Minibinder mutations against a DUF4783 domain-containing protein

A tyrosine on one of the target's strands touches both the first and third helices of the starting minibinder, making it the landmark of this site. The target is a DUF4783 domain-containing protein from Bacteroidota. All structures and binding outcomes described here come from computation, not measurement.

Target sequence: MKSACGYKEMYYFCFEKNKIIMLYKIKNRTSILGILFTLIYLALGNGETIAQNESQNTIMEITNAFKGSDEKKLALLFNSTIDLELPGTDGSYSKTQSEVIMRDFFNKYKLNSFVLNHDGSSNDGSKYMIGTYKTEGIELRIYILLKMKDKKLLIHQIQIEEG

Starting binder: DVMILFEAFLRLRRRVARKKRELAALEAQGPEAGNSPRGRQLRERIRDLEAIAETMYEEIMASLRRQSQ

Predicted complex (target, then binder):
Amino acid sequence: MKSACGYKEMYYFCFEKNKIIMLYKIKNRTSILGILFTLIYLALGNGETIAQNESQNTIMEITNAFKGSDEKKLALLFNSTIDLELPGTDGSYSKTQSEVIMRDFFNKYKLNSFVLNHDGSSNDGSKYMIGTYKTEGIELRIYILLKMKDKKLLIHQIQIEEG
Amino acid sequence: DVMILFEAFLRLRRRVARKKRELAALEAQGPEAGNSPRGRQLRERIRDLEAIAETMYEEIMASLRRQSQ
């Protein structure tokens, strides 16, 4: 159902929790949102880098692998089986197959820049990354799911969509 | 940045909805198709994505609560 056919289901999920409606109702005054973004940026980044752990090292290694178009470095961090959802590819693949798929991706979509926009973690030790991969004429959003396995944080899913 | 996270949350919800429709279409073909390797993959992927969406939602709400305090 959804009157929200062309409309995202944003209201449906967020409406049930009520708190998100507040964000939408703020009249979208940019000054409030600008202050929010500034405060969140400061809270997220500046005070806690030394207490970072092997998970932040893994996130940085993945970021650097994308910045270098380096499928071999990415593959060092793959779980034995990876779910890949890329343009033209949707399936579950071995570590070796996934390395080839990512090599082909980097060859097809030549990198102009990669930026890590956000990373987060859940209570069970899973983490996710949101990045922006700019290529000639196209901007791609990269979503990466990391799960802890045997005390190592490994890539379990990569999804790439046009932004 | 809460706006980037909110956008990612909305896109994730759309991905989950697409995969649920794909799973429903597969299940409509019969029990054998619904229990196929693809059907099992879809269920697991949906479960993982919904867990991430809940985490994103909690991060967004925590940020909004700090603002309103």

The tyrosine is target Y128, contacted by binder L5, I52, M56 and E59. Elsewhere, the binder's arginines and a lysine pair with the target's acidic D83, E85, D90 and E161. Each step mutates the parent sequence, meaning the best design so far, and is judged against it. Mutations always refer to the binder.

Step 1. D1F+R15Y is predicted to be unfavorable for binding. In the parent, D1 at the N-terminus only grazes target H118, while R15 on helix 1 hydrogen-bonds to target Q159 and forms a salt bridge with E161. The variant has no reliable modelled placement, so its contacts are unknown. A rigid, uncharged ring may suit the polar surroundings of position 15 poorly, but D1F could also contribute. The parent stays.

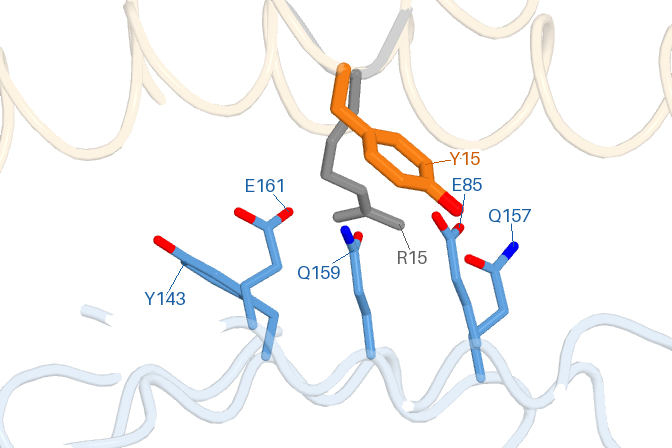
R15Y with the variant overlaid on the earlier pose, near target E85, Q159 and E161; old side chains are gray, new ones orange and target residues blue. In every panel, a dashed line is a polar contact in that particular model; the text goes by what most predictions agree on, which may be fewer bonds.

Step 2. Following F9M+R38I, the modelled complex is about equally stable. Position 9 on helix 1 has no persistent target contact with either side chain. On helix 3, isoleucine cannot keep the salt bridge from R38 to target D90, but the binder shifts and its R18 takes up that partner, which may compensate. Neither mutation is kept.

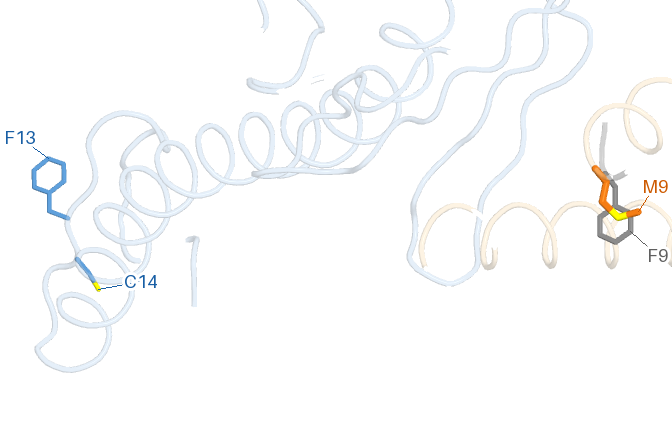
F9M beside target F13 and C14.

Step 3. In silico, the R11K+R14E variant's affinity is on par with the parent sequence. On helix 1, the salt bridge from R11 to target E161 gives way to glancing contacts between K11 and target Y143 and E161. Position 14 stays free of the target despite its charge reversal. The pose adjusts and binder R15 settles against target E85, possibly offsetting the loss. The parent is unchanged.

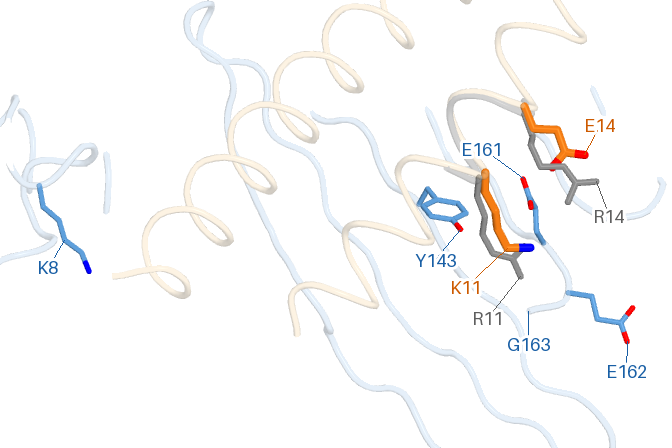
R11K+R14E with target K8, Y143 and E161.

Step 4. Upon I4L, the complex is predicted to form about as readily. Leucine rests against target N117 as isoleucine does, so this spot near the start of helix 1 appears indifferent to where the side chain branches. A shift in pose lets binder R11 hydrogen-bond to the backbone of target E162, without evident benefit. I4 remains.

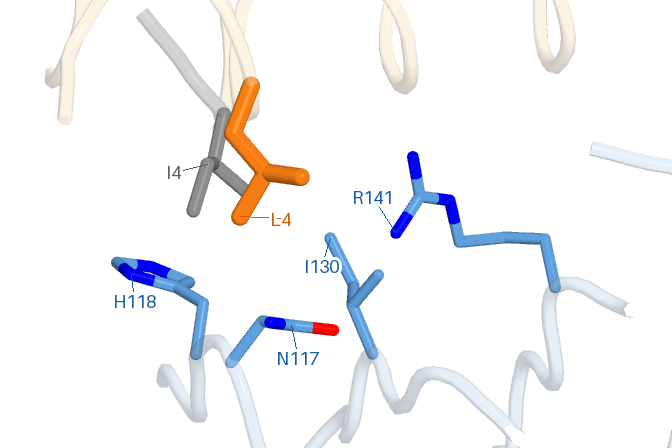
I4L among target N117, H118, I130 and R141.

Step 5. L64G has no clear effect on predicted binding. Position 64 lies late in helix 3 and holds no lasting target contact before or after. Glycine generally weakens a helix, and the pose does move, but the interface seems not to depend on this side chain. The mutation is dropped.

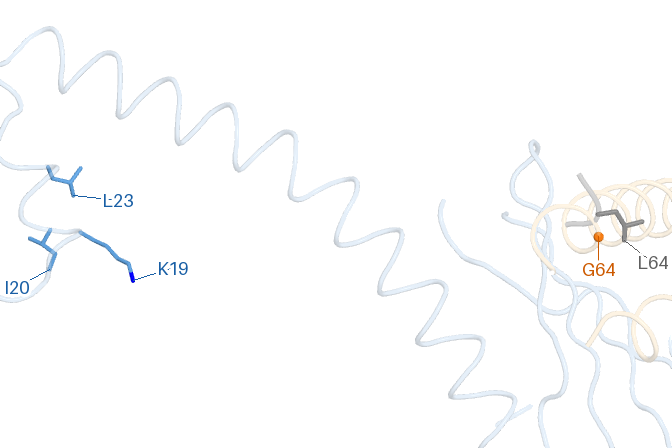
L64G near target K19, I20 and L23.

Step 6. Following D1N+F9Y, the computed complex is about as stable as before. N1 loses the faint touch that D1 makes on target H118, and the hydroxyl added at position 9 finds no steady partner as the binder shifts. Both positions appear peripheral, and the parent stands.

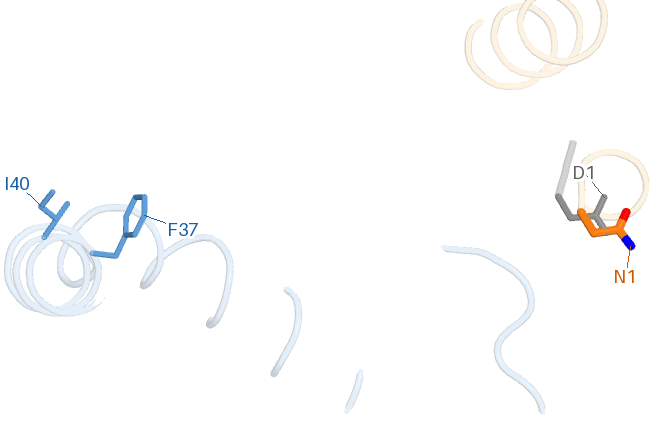
D1N with target F37 and I40.

Step 7. The V2A+R13K variant's predicted affinity is level with the parent's. At the start of helix 1, the smaller alanine gives up valine's contact with target I40, while position 13 remains uninvolved. Binder R11 gains a hydrogen bond to the target E162 backbone in the shifted pose. The I40 contact looks dispensable, and neither mutation is adopted.

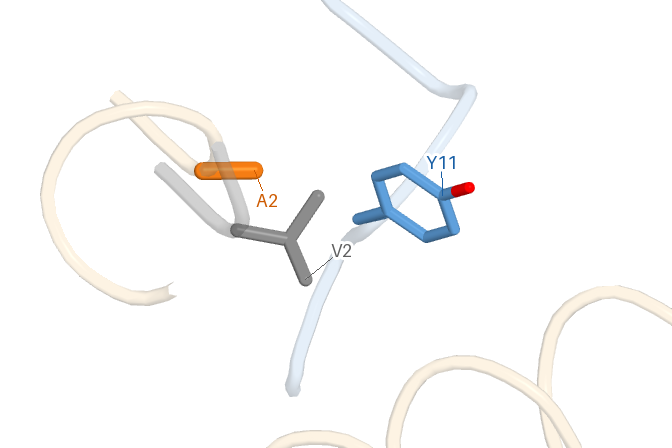
V2A near target Y11, with the old binder overlaid on the new pose.

Step 8. Upon R11K alone, the modelled complex forms about as readily. This time lysine lies along target E161 and preserves the salt bridge, and the pose again shifts to bring binder R15 against target E85. Together with step 3, this suggests that arginine's guanidinium group offers nothing special at position 11. The parent is retained.

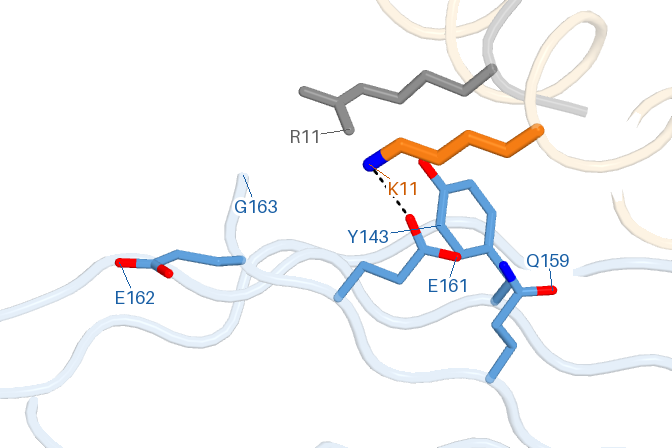
R11K beside target Y143, Q159 and E161.

Step 9. A8P+Y57F is unfavorable in the prediction. In the parent, A8 on helix 1 sits against target I130, whereas Y57 on helix 3 has no consistent target contact. The variant cannot be placed with confidence. Proline lacks the amide hydrogen that a helix needs and may distort the binding face, making it the likelier cause, although this step does not separate the two. Both are discarded.

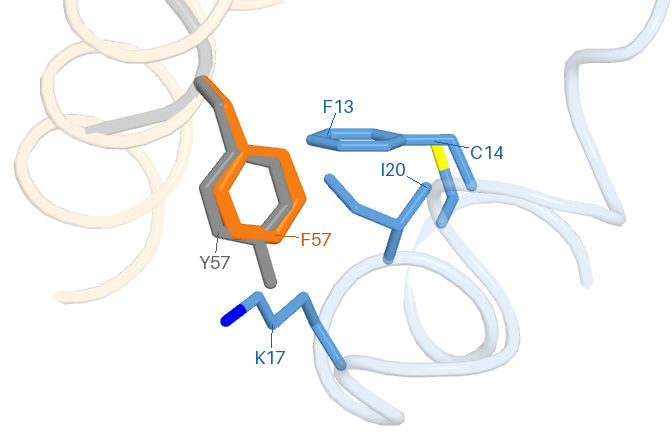
Y57F near target F13, C14, K17 and I20, with the variant overlaid on the earlier pose.

Step 10. Following A8S+M56I, the complex is predicted to be about equally stable. The more polar S8 only brushes target I130 and Y143, while I56 on helix 3 keeps methionine's contact with target Y128. In the shifted pose, binder D48 meets target L145, and binder R11 touches target G163 but nears the like charge of R141. Small gains and losses may cancel. The parent stays.

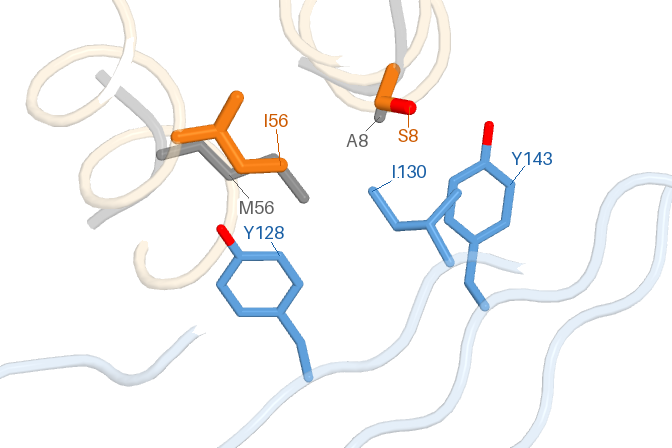
A8S+M56I with target Y128, I130 and Y143.

Step 11. In silico, the L5Y+R15F variant's affinity declines relative to the parent sequence. L5 on helix 1 normally fits against target H118 and Y128, and R15 supplies polar bonds to target Q159 and E161. No dependable pose emerges for the variant. Tyrosine may crowd position 5, and phenylalanine cannot make arginine's bonds. As in step 1, a ring at position 15 accompanies a decline without being isolated. Neither mutation is kept.

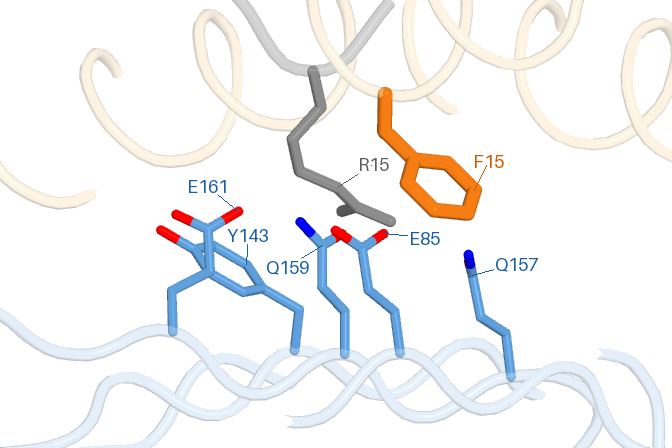
R15F among target E85, Y143, Q159 and E161.

Step 12. Upon F9H+R15N, the complex is expected to form about as readily. H9 stays out of the interface. N15 loses the salt bridge to target E161 but retains the hydrogen bond to Q159. The binder shifts, bringing its R11 to the target E162 backbone and its M56 to target I130. Position 15 thus seems able to do without charge here, so the earlier rings may be too bulky or poorly suited to that hydrogen bond. The parent is unchanged.

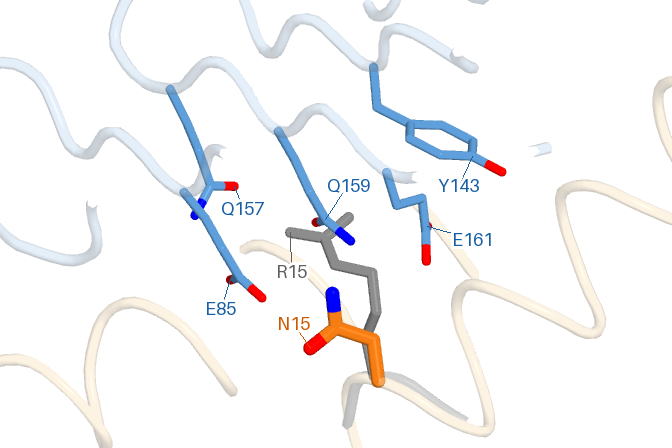
R15N among target E85, Y143, Q159 and E161.

Step 13. K19E has essentially no predicted effect on binding. On helix 1, a salt bridge to target E85 is replaced by a glutamate close to the similarly charged target D83, and binder R15 loses its hold on target Q159. The shifted pose adds contacts from binder I4 to target R141 and binder R11 to target E161, but these do not clearly explain why the reversal is tolerated. K19 remains.

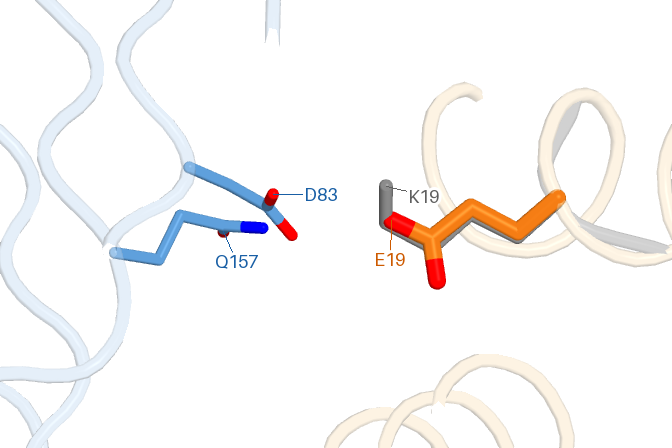
K19E near target D83 and Q157, with the old binder overlaid on the new pose.

Step 14. Following R45I, the modelled complex is far more stable. R45 on helix 3 forms salt bridges with target D83 and D90 and hydrogen-bonds to the G91 backbone. Isoleucine keeps only the nonpolar contact with D83. The binder shifts, its R15 and K19 both pair with target D83, and its R38 hydrogen-bonds to target S92. Removing the long arginine plausibly opens the acidic patch to helix 1 and eases crowding among positive charges. This variant becomes the parent sequence.

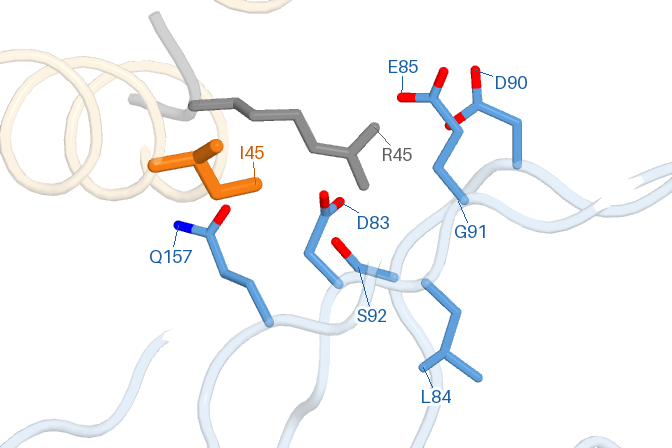
R45I with target D83, E85, D90, G91 and S92.

Step 15. The K19I variant's computed affinity falls far below the new parent's. K19 now bridges target D83 and D90, and isoleucine engages neither. Binder R15 and L49 also lose target Q157, and binder R38 loses target S92. The contrast with step 13 suggests that this lysine becomes an anchor once R45 no longer occupies those aspartates. The mutation is rejected.

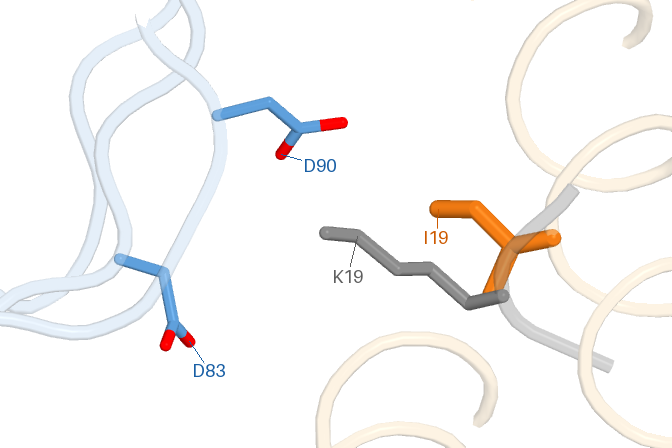
K19I beside target D83 and D90.

Step 16. Upon K19M+D48R, the complex is predicted to form less readily. Methionine cannot maintain the salt bridges to target D83 and D90. On helix 3, D48 lies against target L145 and pairs with K147, whereas R48 finds no steady partner and could be repelled by that lysine. The binder adopts a different pose. Losing K19 may suffice to explain the decline, so the cost of D48R is uncertain. The R45I parent stands.

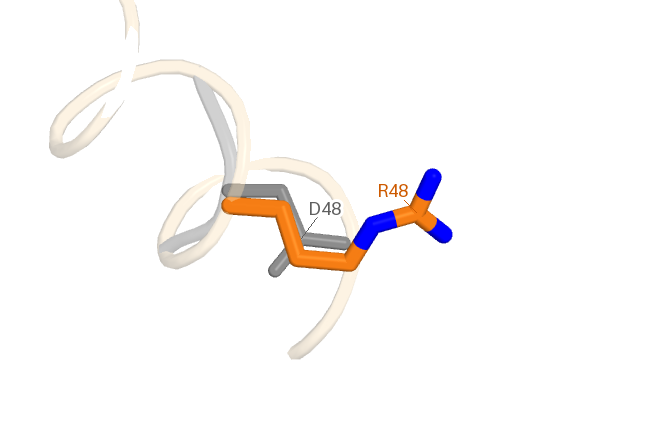
D48R with the old binder overlaid on the new pose and no target residue near enough to draw.

Step 17. R11D+R18K is predicted to be favorable. Position 11 trades its salt bridge with target E161 for one with target R141. D11 also hydrogen-bonds to target Y143 and makes a backbone hydrogen bond with Q159, which may outweigh its closeness to the negative E161. Further along helix 1, K18 keeps the pairing with target E85 and adds D90. Binder E7, L12 and M56 gain contacts with target R141, Y143 and I130 respectively, while binder R15 loses its hydrogen bond to target Q157. Neither mutation can be credited alone, and both enter the parent sequence.

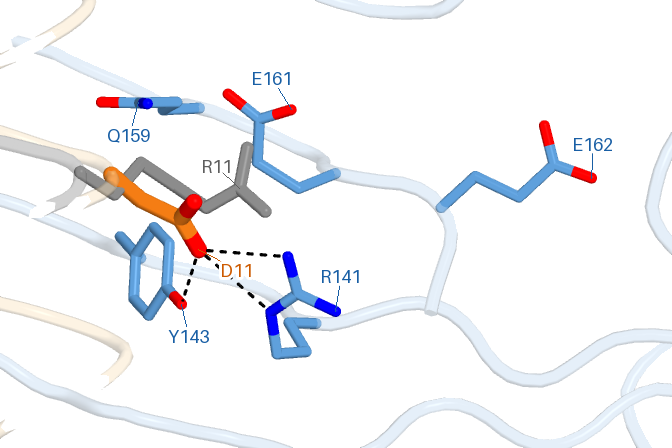
R11D with target R141, Y143, Q159 and E161.

Step 18. Following A51R+M56I, the computed complex is more stable. On helix 3, A51 scarcely reaches target S122, whereas arginine extends along it and forms a salt bridge with D124 in a target loop. I56 stays on target Y128 but gives up I130, and binder L12 loses target Y143. The new charge pair is the likelier source of the gain, since M56I is part of the neutral step 10, but A51R is not tested alone. Both are carried forward.

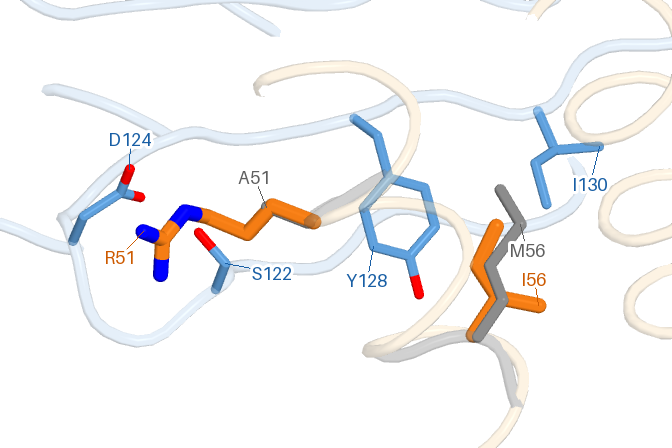
A51R+M56I with target S122, D124, Y128 and I130, the old binder overlaid on the new pose.

Step 19. In silico, the Y57F variant's affinity matches the parent's. Neither ring makes a lasting target contact, so the hydroxyl appears unimportant. This supports proline as the cause of the decline in step 9, though the background differs. Y57 remains.

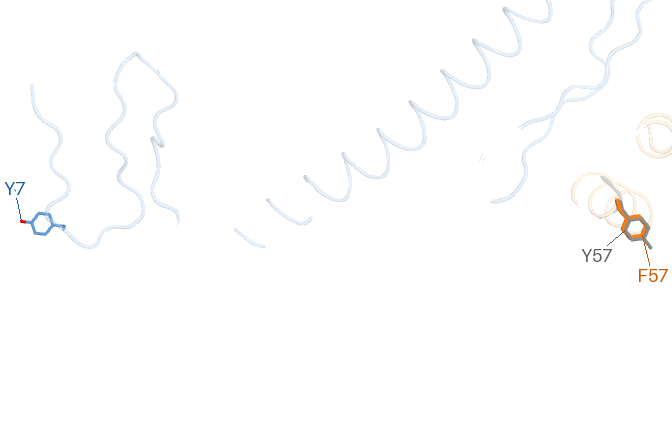
Y57F near target Y7.

The best design is the step 18 variant, R11D+R18K+R45I+A51R+M56I relative to the start. It is predicted to bind far better than the starting binder, with a confidently modelled interface.

Final binder: DVMILFEAFLDLRRRVAKKKRELAALEAQGPEAGNSPRGRQLREIIRDLERIAETIYEEIMASLRRQSQ

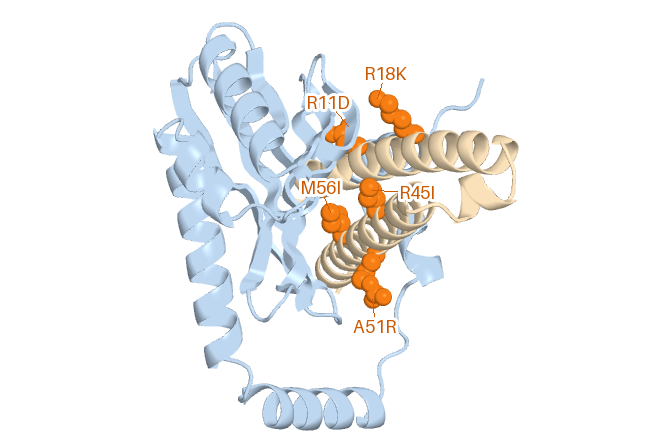
The whole final complex, with the target pale blue, the binder pale orange and side chains that differ from the start as orange spheres.

The predictions favor a binder that covers the target's acidic D83, E85 and D90 with positive side chains from helix 1, here R15, K18 and K19, while position 45 carries a compact hydrophobic residue instead of arginine. In that arrangement, K19 is the best-supported anchor. Aspartate at binder position 11, introduced together with K18, suits target R141 and Y143, leaving binder R14 to pair with target E161. On helix 3, the models place acidic E44 and D48 opposite target K147 and favor R51, introduced together with I56, opposite target D124.

The modelled nonpolar contacts call for aliphatic side chains: binder I52 and I56 on target Y128, I4 and L5 on target N117 and H118, and a small A8 against target I130 and Y143. Binder positions 9, 13, 57 and 64 appear to contribute little. The predictions argue most directly against a hydrophobic replacement for K19 once I45 is present. On the weaker evidence of paired mutations, they also disfavor proline at position 8 and aromatic rings at 15, and suggest caution with rings at 1 or 5 and a positive charge at 48.